Student: What are we starting with, and how does the binder sit?

The target is a LytTR family transcriptional regulator from Coprobacillaceae, possibly just one domain: MIKISFKCSESISEQIKKYLKNNPYIEYVDENQLDSQSVIIILINTIEDLHRAINLKGKYHSDMICVVDDETYMFDLLDIKPVLFMKNPCTEDDLSQMFDFFEMKNNNLDYYIEFKTSYSHIRLCAKTIMYIESYGHNLVVHSEQASFVVREKLSDAFFKLQPYGFIQTHKSFVVNKSFIYKKTSHEIILNDSTQIPIGKTFKKLLKI

The starting binder is a nanobody: EVQLVESGGGLVQAGGSLRLSCVASGITIKNHIMAWYRQPPGNERDWVATIIGTDPDYADSVKGRFTVSRDNAKNTLYLQMNSLEPEDTATYYCWDLKGDIWGQGTLVTVSS

The predicted pose of the binder on its target:
Amino acid sequence: MIKISFKCSESISEQIKKYLKNNPYIEYVDENQLDSQSVIIILINTIEDLHRAINLKGKYHSDMICVVDDETYMFDLLDIKPVLFMKNPCTEDDLSQMFDFFEMKNNNLDYYIEFKTSYSHIRLCAKTIMYIESYGHNLVVHSEQASFVVREKLSDAFFKLQPYGFIQTHKSFVVNKSFIYKKTSHEIILNDSTQIPIGKTFKKLLKI
Amino acid sequence: EVQLVESGGGLVQAGGSLRLSCVASGITIKNHIMAWYRQPPGNERDWVATIIGTDPDYADSVKGRFTVSRDNAKNTLYLQMNSLEPEDTATYYCWDLKGDIWGQGTLVTVSS
């Protein structure tokens, strides 16, 4: 999940939320939940706003998107190294660039997902998981380096992974879209040539 | 090589004063946005003060007791700390925003 905190007007925050509403990897949080992987969207109109942006940057080292009315603080803001500037009011071009930034950021972040095993728990980076198959009361989680047996329902694993680009292709299979080489009418073929079946009830959801 | 080196920390009794210095080398800090942070033992790093040009801002916990200033001729940032309290005990770091450079820190211990 990409955590976003707003330091701006409700009209700006609602416009941005509306634009991002179909992005399952985004979570809106308060300042106390920020970290270095978070994003702060902040309106800069006053010297006090600039001080706040600098404080937050030094404390959390989060990415910043600066919304500005004009160029009054632009040189100072360049030193913050914001990932984007957006105008107030935000233009369609601004929002499109913001969307592209979030897509790129999601692809580069390491998200760790915890799975229950018979005796303990394991944590796996979501982007390294290729697919999961159901096996009795267990799942086999196939990652790039190894396979892991976990004691969870496929539906519970899918719920945790869905925000990170996973799809269900079969009653017994959940697949990471980033590893798909091609799709046919009957199967998904992964980059390593692994063949994953497509169930009849899933073909409509996969738009095959 | 670009460095920020803090100094002036030490042991001081409550109610006392210290002046911290942050000397920059390899860069000129004139007009840079700079800040002081502190990390109390076993705790997260907290913001203390920022200076933008000549405009300072302070955390509520230090406002009225601490003063940030800059001497461009000496390439040095200062933190004057007055009326010190045991809660001010921490390692103090200076930070240059433009370079994203932190000093190594100077320990301040305030005894009761």
């Amino acid at each position: 999940m990409i955590k976003i905190s707003f330091k701006c007007s409700e009209s700006i925050s609602e416009q941005i939320k509306k634009y991002l509403k179909n992005n399952p990897y985004i979570e809106y949080v308060d300042e106390n939940q920020l970290d270095s992987q978070s994003v702060i969207i902040i309106l800069i109109n006053t010297i006090e706003d600039l001080h706040r942006a600098i404080n937050l940057k030094g404390k959390y080292h989060s990415d910043m998107i600066c919304v500005v009315d004009d160029e009054t603080y632009m040189f100072d803001l360049l030193d913050i190294k914001p990932v984007l500037f957006m105008k107030n009011p935000c233009t369609e071009d601004d929002l499109s660039q913001m969307f592209d930034f979030f897509e790129m950021k999601n692809n580069n972040l390491d998200y760790y997902i915890e799975f229950k095993t018979s005796y303990s728990h394991i944590r796996l980076c979501a982007k390294t998981i290729m697919y999961i198959e159901s096996y009795g009361h267990n799942l086999v989680v196939h990652s790039e380096q190894a396979s892991f047996v976990v004691r969870e329902k496929l539906s519970d694993a899918f719920f945790k992974l869905q925000p990170y680009g996973f799809i269900q292709t079969h009653k017994s299979f959940v697949v990471n879209k980033s590893f798909i080489y091609k799709k046919t009418s009957h199967e998904i073929i992964l980059n390593d040539s692994t063949q994953i079946p497509i169930g009849k009830t899933f073909k409509k959801l996969l738009k095959i | 090589e670009v460095q920020l080196v803090e100094s002036g920390g030490g042991l001081v009794q409550a109610g006392g004063s210290l002046r911290l210095s942050c000397v920059a080398s390899g860069i000129t800090i004139k007009n840079h946005i700079m800040a002081w942070y502190r990390q109390p033992p076993g705790n997260e790093r907290d913001w203390v003060a920022t200076i933008i040009g000549t405009d300072p801002d302070y955390a509520d916990s230090v406002k009225g007791r601490f003063t940030v200033s800059r001497d461009n001729a000496k390439n040095t940032l200062y933190l004057q700390m007055n009326s010190l309290e045991p809660e001010d005990t921490a390692t103090y770091y200076c930070w240059d925003l433009k370079g994203d450079i932190w000093g190594q820190g100077t320990l301040v211990t305030v005894s009761s």

Tutor: The structures and outcomes here are all computed from modelled interfaces, not measured. Numbering is sequential along each chain, with no antibody scheme.

The nanobody lies against a mostly helical patch. Its CDR2 residues T50, I52, D55 and D57 surround target H51, with I52 also reaching target I47, L50 and I54. Binder I33 in CDR1 meets target I54 and D76, while framework Y37 and W47 engage target N55. In CDR3, W95 rests on target K57 and G58, and L97 and K98 cover the target's D79 to K81 stretch.

Student: What consequence do L97F and D100Q together have for binding?

Tutor: Predicted binding becomes much weaker. In CDR3, L97 fitted against target I54, D79 and I80, while D100 only grazed target H61. The variant has no reliable pose, and this step cannot separate the mutations. The starting design remains the current lead.

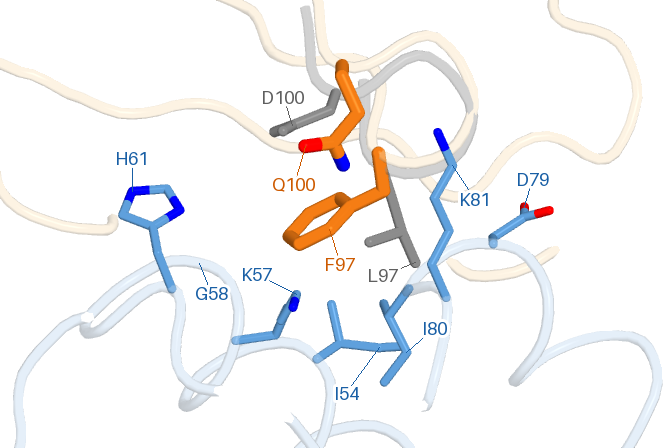
L97F and D100Q near target I54, H61, D79 and I80, with old side chains gray, new ones orange and target residues blue. Dashes in these pictures mark polar contacts in a single prediction; the text follows the consensus of the predictions, so the two can differ.

Student: What does D57S do to affinity?

Tutor: It raises the predicted affinity. This CDR2 residue keeps its contact with target H51 and now also hydrogen-bonds to it. A small, neutral side chain may fit beside the histidine more comfortably than aspartate does. D57S joins the current lead.

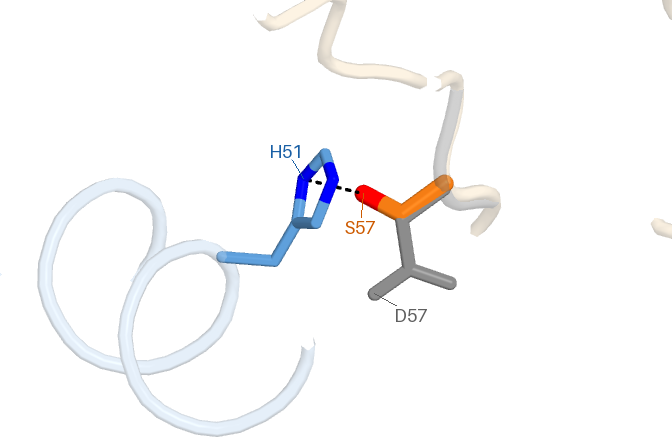
D57S beside target H51, with the old binder laid onto the new pose.

Student: What happens to affinity when T50R is introduced?

Tutor: Computed affinity falls sharply. Binder T50 sat against target H51, and with arginine the model finds no convincing placement. A long, positively charged side chain probably overcrowds this part of CDR2. Threonine stays.

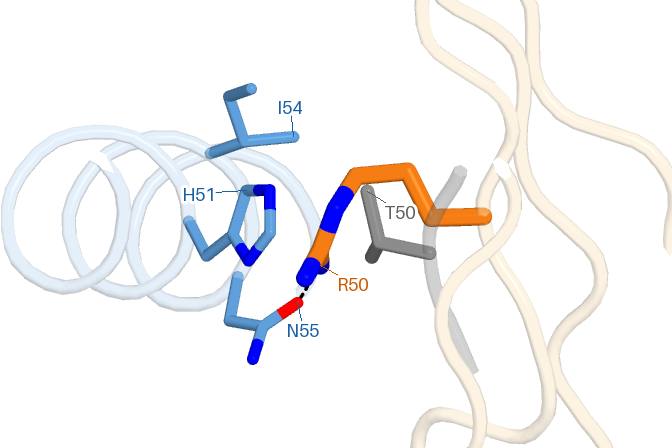
T50R with target H51, I54 and N55.

Student: Is the I33V variant a weaker or stronger partner?

Tutor: Apparently neither, by the prediction. Binder I33 touched target I54 and D76; valine, one carbon smaller, keeps only I54. That suggests the D76 contact contributes little. With no clear gain, the current lead keeps isoleucine.

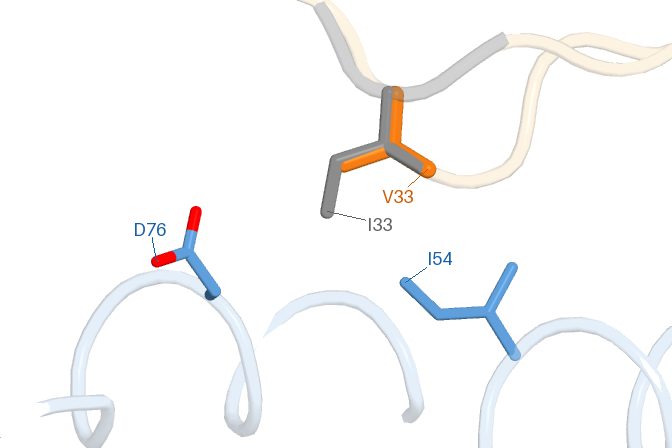
I33V with target I54 and D76.

Student: Is binding preserved, improved or reduced following L97F alone?

Tutor: Greatly reduced, in the model. Leucine's fit against target I54, D79 and I80 gives way to an uncertain pose. Both side chains are hydrophobic, so shape is the likely problem: the broad, rigid ring may not fit. L97F is therefore enough to cause a drop like the first step's, and we discard it.

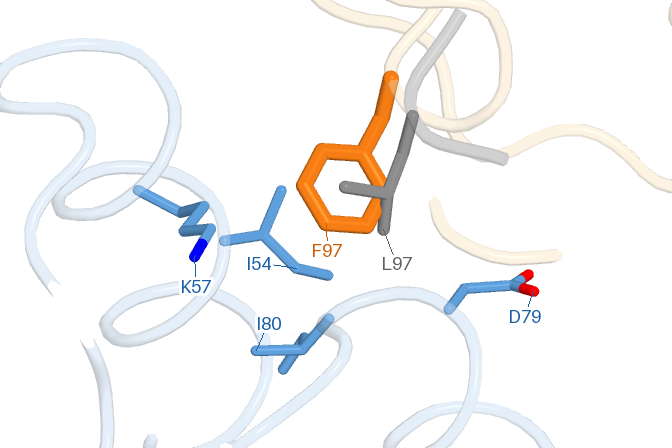
L97F with target I54, K57, D79 and I80.

Student: Is a variant with P56L and W95F better, worse or the same as the current lead?

Tutor: Far worse, as predicted, with no dependable pose. Binder P56 in CDR2 hardly reached target H51, whereas W95 lay against target K57 and G58. Shrinking that aromatic surface could be costly, but either mutation might be responsible. The pair is dropped.

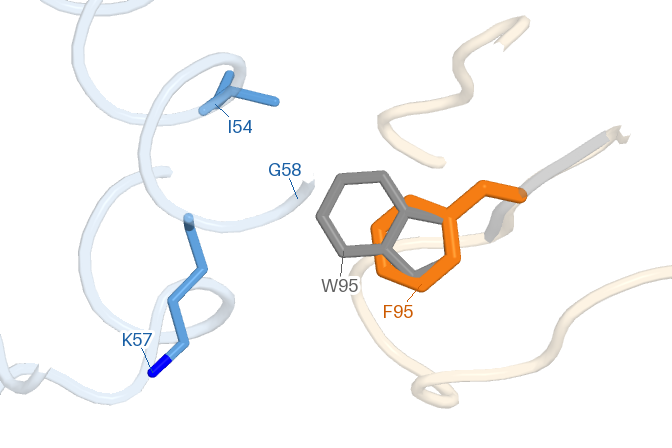
W95F near target I54, K57 and G58, with the variant laid onto the earlier design's pose.

Student: What consequence does combining H32R with P56L have?

Tutor: Binding is predicted to become stronger. Position 32 in CDR1 makes no lasting target contact before or after, and L56 only brushes target H51, as proline did. Binder D55 gains contact with target I47, so the loop may settle differently, but neither mutation can be credited alone. Both enter the current lead. Since P56L is tolerated here, suspicion for the previous step shifts toward W95F.

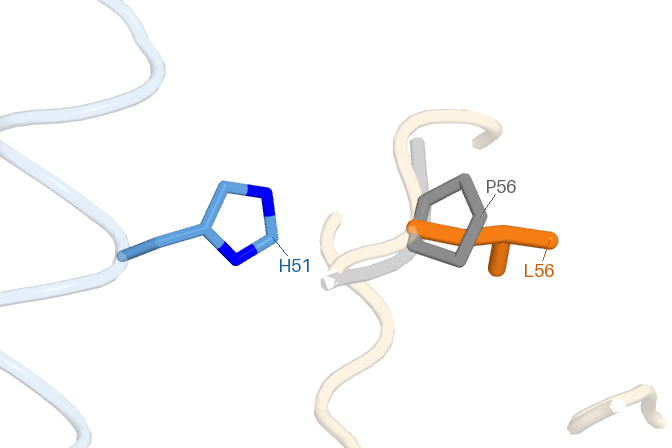
P56L beside target H51.

Student: What does D100G do to affinity?

Tutor: It greatly reduces the expected affinity, leaving no trustworthy pose. Binder D100 only skimmed target H61, so its contacts don't explain this. Perhaps aspartate helps hold CDR3 in shape. We keep it.

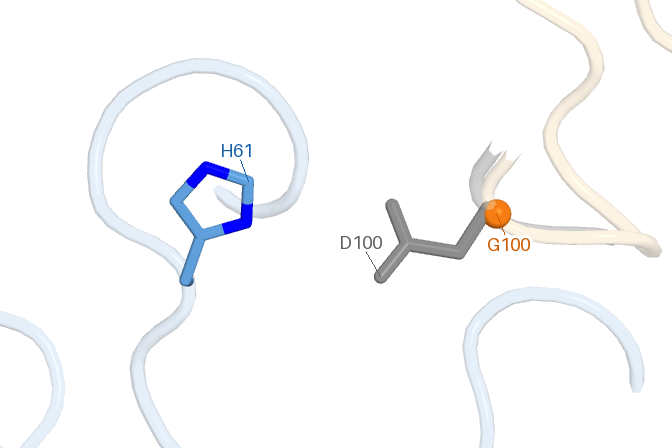
D100G beside target H61.

Student: What happens to affinity with T50E?

Tutor: Modelled affinity falls. In the current lead, T50 touches target H51 and hydrogen-bonds to target N55. Glutamate instead bonds to H51 and lies against H51 and I54, while binder W47 loses its hydrogen bond to N55 and S57 loses its bond to H51. The extra length and charge may suit this tight spot poorly. T50E is not kept.

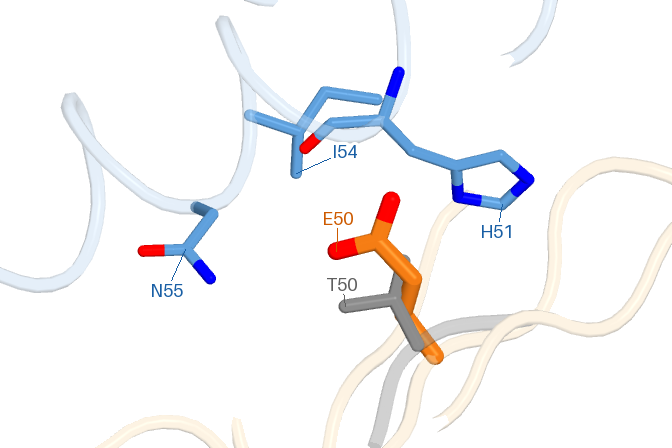
T50E with target H51, I54 and N55.

Student: Is the variant carrying L97I and D100F a weaker or stronger partner?

Tutor: Much weaker, it appears from the model, which cannot place it with confidence. Isoleucine branches closer to the backbone than leucine, which could spoil the fit against target I54, D79 and I80. But the aspartate near target H61 is gone too, and it has already proved sensitive. Blame remains unassigned, and neither mutation is kept.

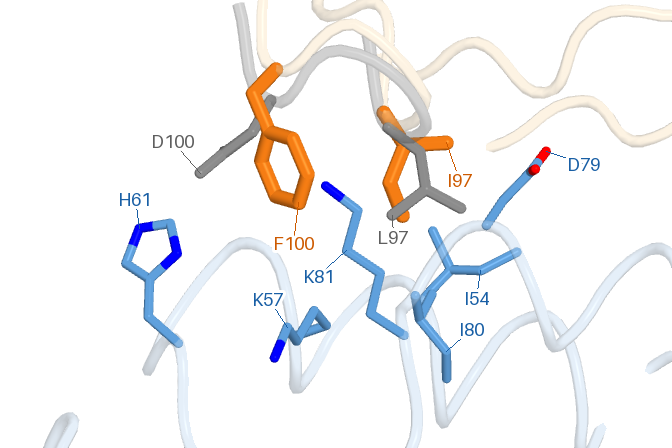
L97I and D100F near target I54, H61, D79 and I80.

Student: Is binding preserved, improved or reduced following T50S?

Tutor: Improved, according to the prediction. Serine trades threonine's packing on target H51 and bond to N55 for a hydrogen bond to H51. Binder Y37 gains hydrogen bonds to the backbone of target I54 and G58, while L97 loses touch with I54. Removing a methyl group may let the surfaces settle together differently. The W47 and S57 hydrogen bonds disappear just as with glutamate, so their loss alone cannot explain that result. T50S joins the current lead.

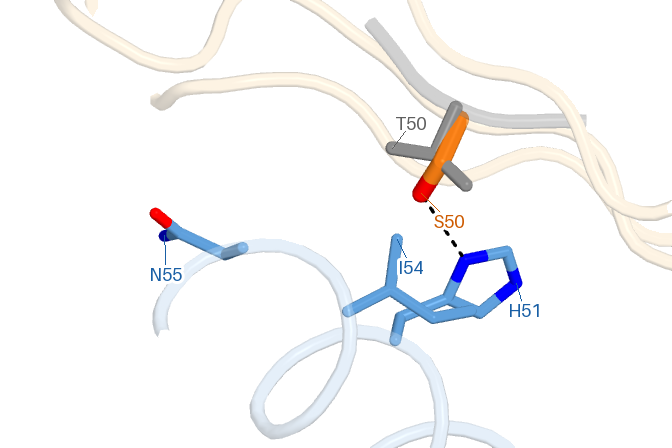
T50S with target H51, I54 and N55.

Student: Is D55G better, worse or the same as the current lead?

Tutor: It is predicted to be far worse. Binder D55 hydrogen-bonded to target H51 and rested on target I47; glycine scarcely reaches H51. Binder Y37 also loses its bond to the target's G58 backbone. The carboxylate probably anchors CDR2 to the histidine, so it stays.

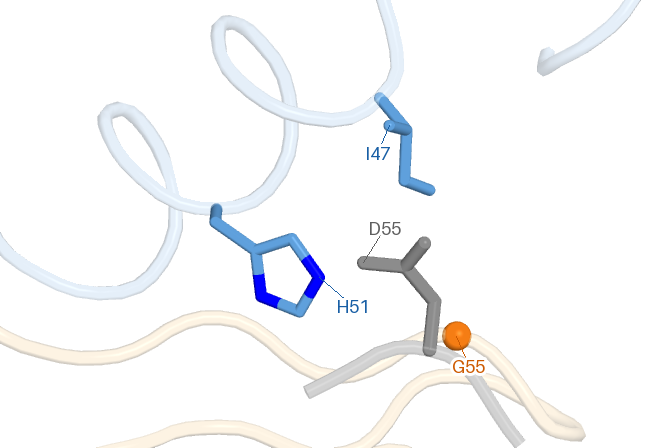
D55G with target I47 and H51.

Student: What consequence do L56T and W95K have for binding?

Tutor: Computed binding becomes much weaker. Position 56 stays at the fringe of target H51. Binder W95 covered target I54, K57 and G58, but lysine makes no persistent contact. Binder Y37 loses its backbone bonds to target N55 and G58 and its contact with K59, though S50 and L97 pick up I54. Replacing a broad ring with a positive charge near target K57 is the likelier cause, but it isn't isolated. Both mutations are dropped.

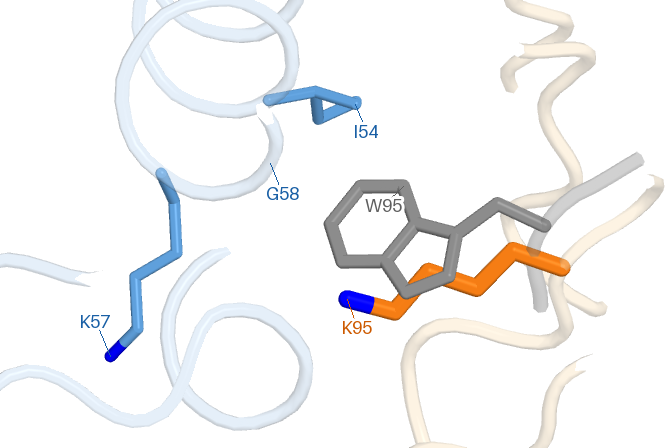
W95K with target I54, K57 and G58.

Student: What do K98Y and D100Y do to affinity?

Tutor: They lower the predicted affinity severely, and the pose becomes unresolved. Binder K98 lay against target D79, a plausible charge match, and its backbone hydrogen-bonded to target K81. Tyrosine removes that positive charge, but D100, at the edge of target H61, is also replaced, so either could matter. The current lead stands.

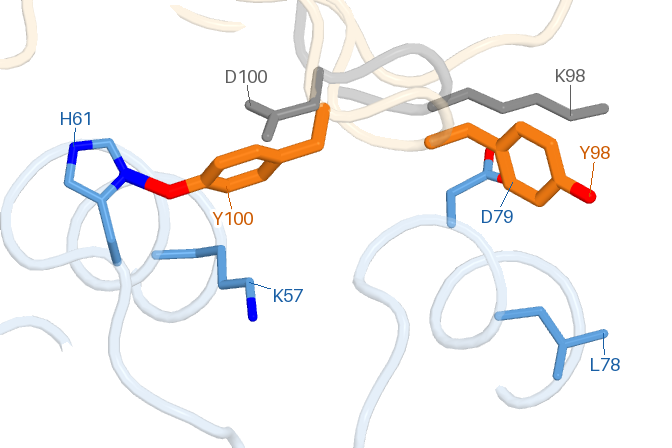
K98Y and D100Y near target K57, H61, L78 and D79.

Student: What happens to affinity when I33H and I52Y are introduced?

Tutor: Expected affinity falls steeply, with no credible pose. Binder I52 nestled among target I47, L50, H51 and I54, and I33 met I54 and D76. Larger, more polar rings probably suit this mostly hydrophobic patch badly, though we can't apportion the effect. Both isoleucines stay.

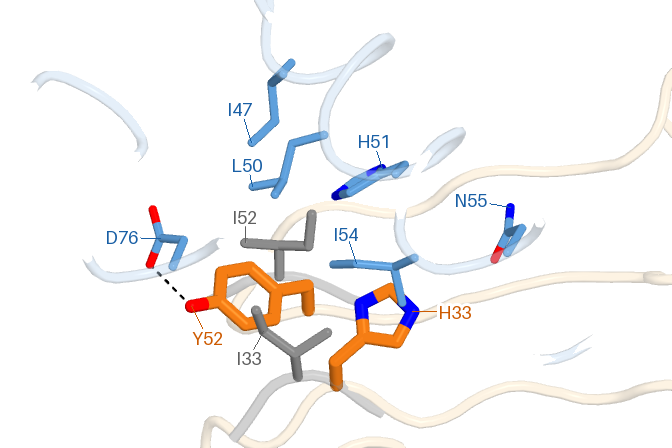
I33H and I52Y near target I47, L50, H51, I54 and D76.

Student: Is S50A a weaker or stronger partner?

Tutor: A far weaker one, the model suggests, and its placement is uncertain. Alanine lacks the hydroxyl that bonded to target H51. Taken with arginine, glutamate and threonine, this implies position 50 needs to be both small and polar. Serine stays.

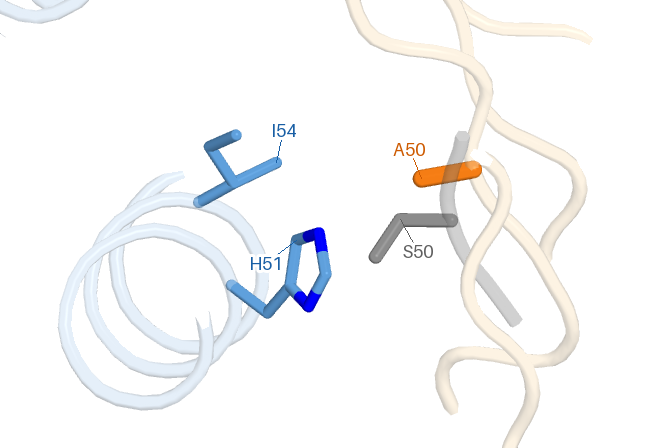
S50A with target H51 and I54.

Student: Is binding preserved, improved or reduced following D100L?

Tutor: Heavily reduced, in the prediction, again without a settled pose. The slight contact with target H61 offers little explanation. Leucine is about aspartate's size yet fares as poorly as glycine, hinting that the carboxylate itself matters, perhaps within the binder. D100 remains.

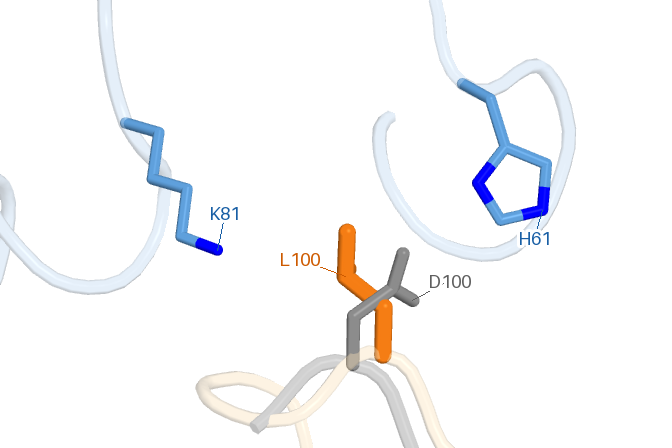
D100L with target H61 and K81.

Student: Is S57G better, worse or the same as the current lead?

Tutor: About the same in predicted binding. Serine rested against target H51, whereas glycine hydrogen-bonds to it through the backbone; binder W95 also loses contact with target I54. The hydroxyl seems dispensable, so the earlier gain from D57S may have come from shedding aspartate's bulk or charge. The current lead keeps serine.

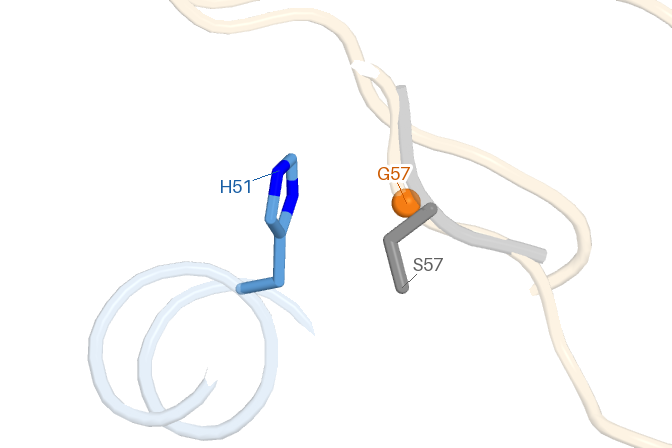
S57G beside target H51.

Student: Which design comes out best overall?

Tutor: The one carrying H32R, T50S, P56L and D57S, predicted to bind far better than the start: EVQLVESGGGLVQAGGSLRLSCVASGITIKNRIMAWYRQPPGNERDWVASIIGTDLSYADSVKGRFTVSRDNAKNTLYLQMNSLEPEDTATYYCWDLKGDIWGQGTLVTVSS

Its modelled interface is confident and draws on the framework as well as the loops. Binder D46 forms a salt bridge with target K59, R45 hydrogen-bonds to target H61, and W102 lies against target G58 and H61.

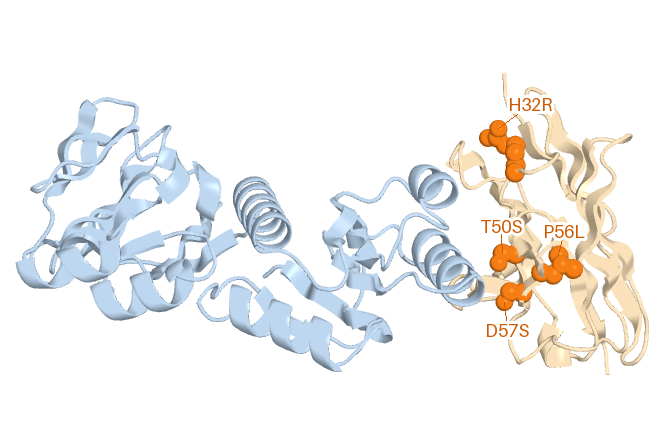
The whole final complex, with the target pale blue, the binder pale orange and side chains that differ from the start as orange spheres.

Student: So what does this target want from a binder?

Tutor: The predictions favor compact polar partners around target H51: serine at binder position 50, aspartate at 55, and serine or glycine at 57. Beside them, they favor aliphatic side chains, with I52 on the patch formed by target I47, L50 and I54, and isoleucine or valine at 33.

Farther along, the favored design has Y37 bonding to the target's helix backbone, W95 covering target K57 and G58, and L97 and K98 meeting the target around D79. The evidence for I52, W95 and K98 comes from contacts and paired mutations, and Y37 is never varied, so those preferences are less certain.

The predictions argue against long charged side chains or alanine at 50, glycine at 55 and phenylalanine at 97. They also favor leaving D100 alone, however little of the target it touches.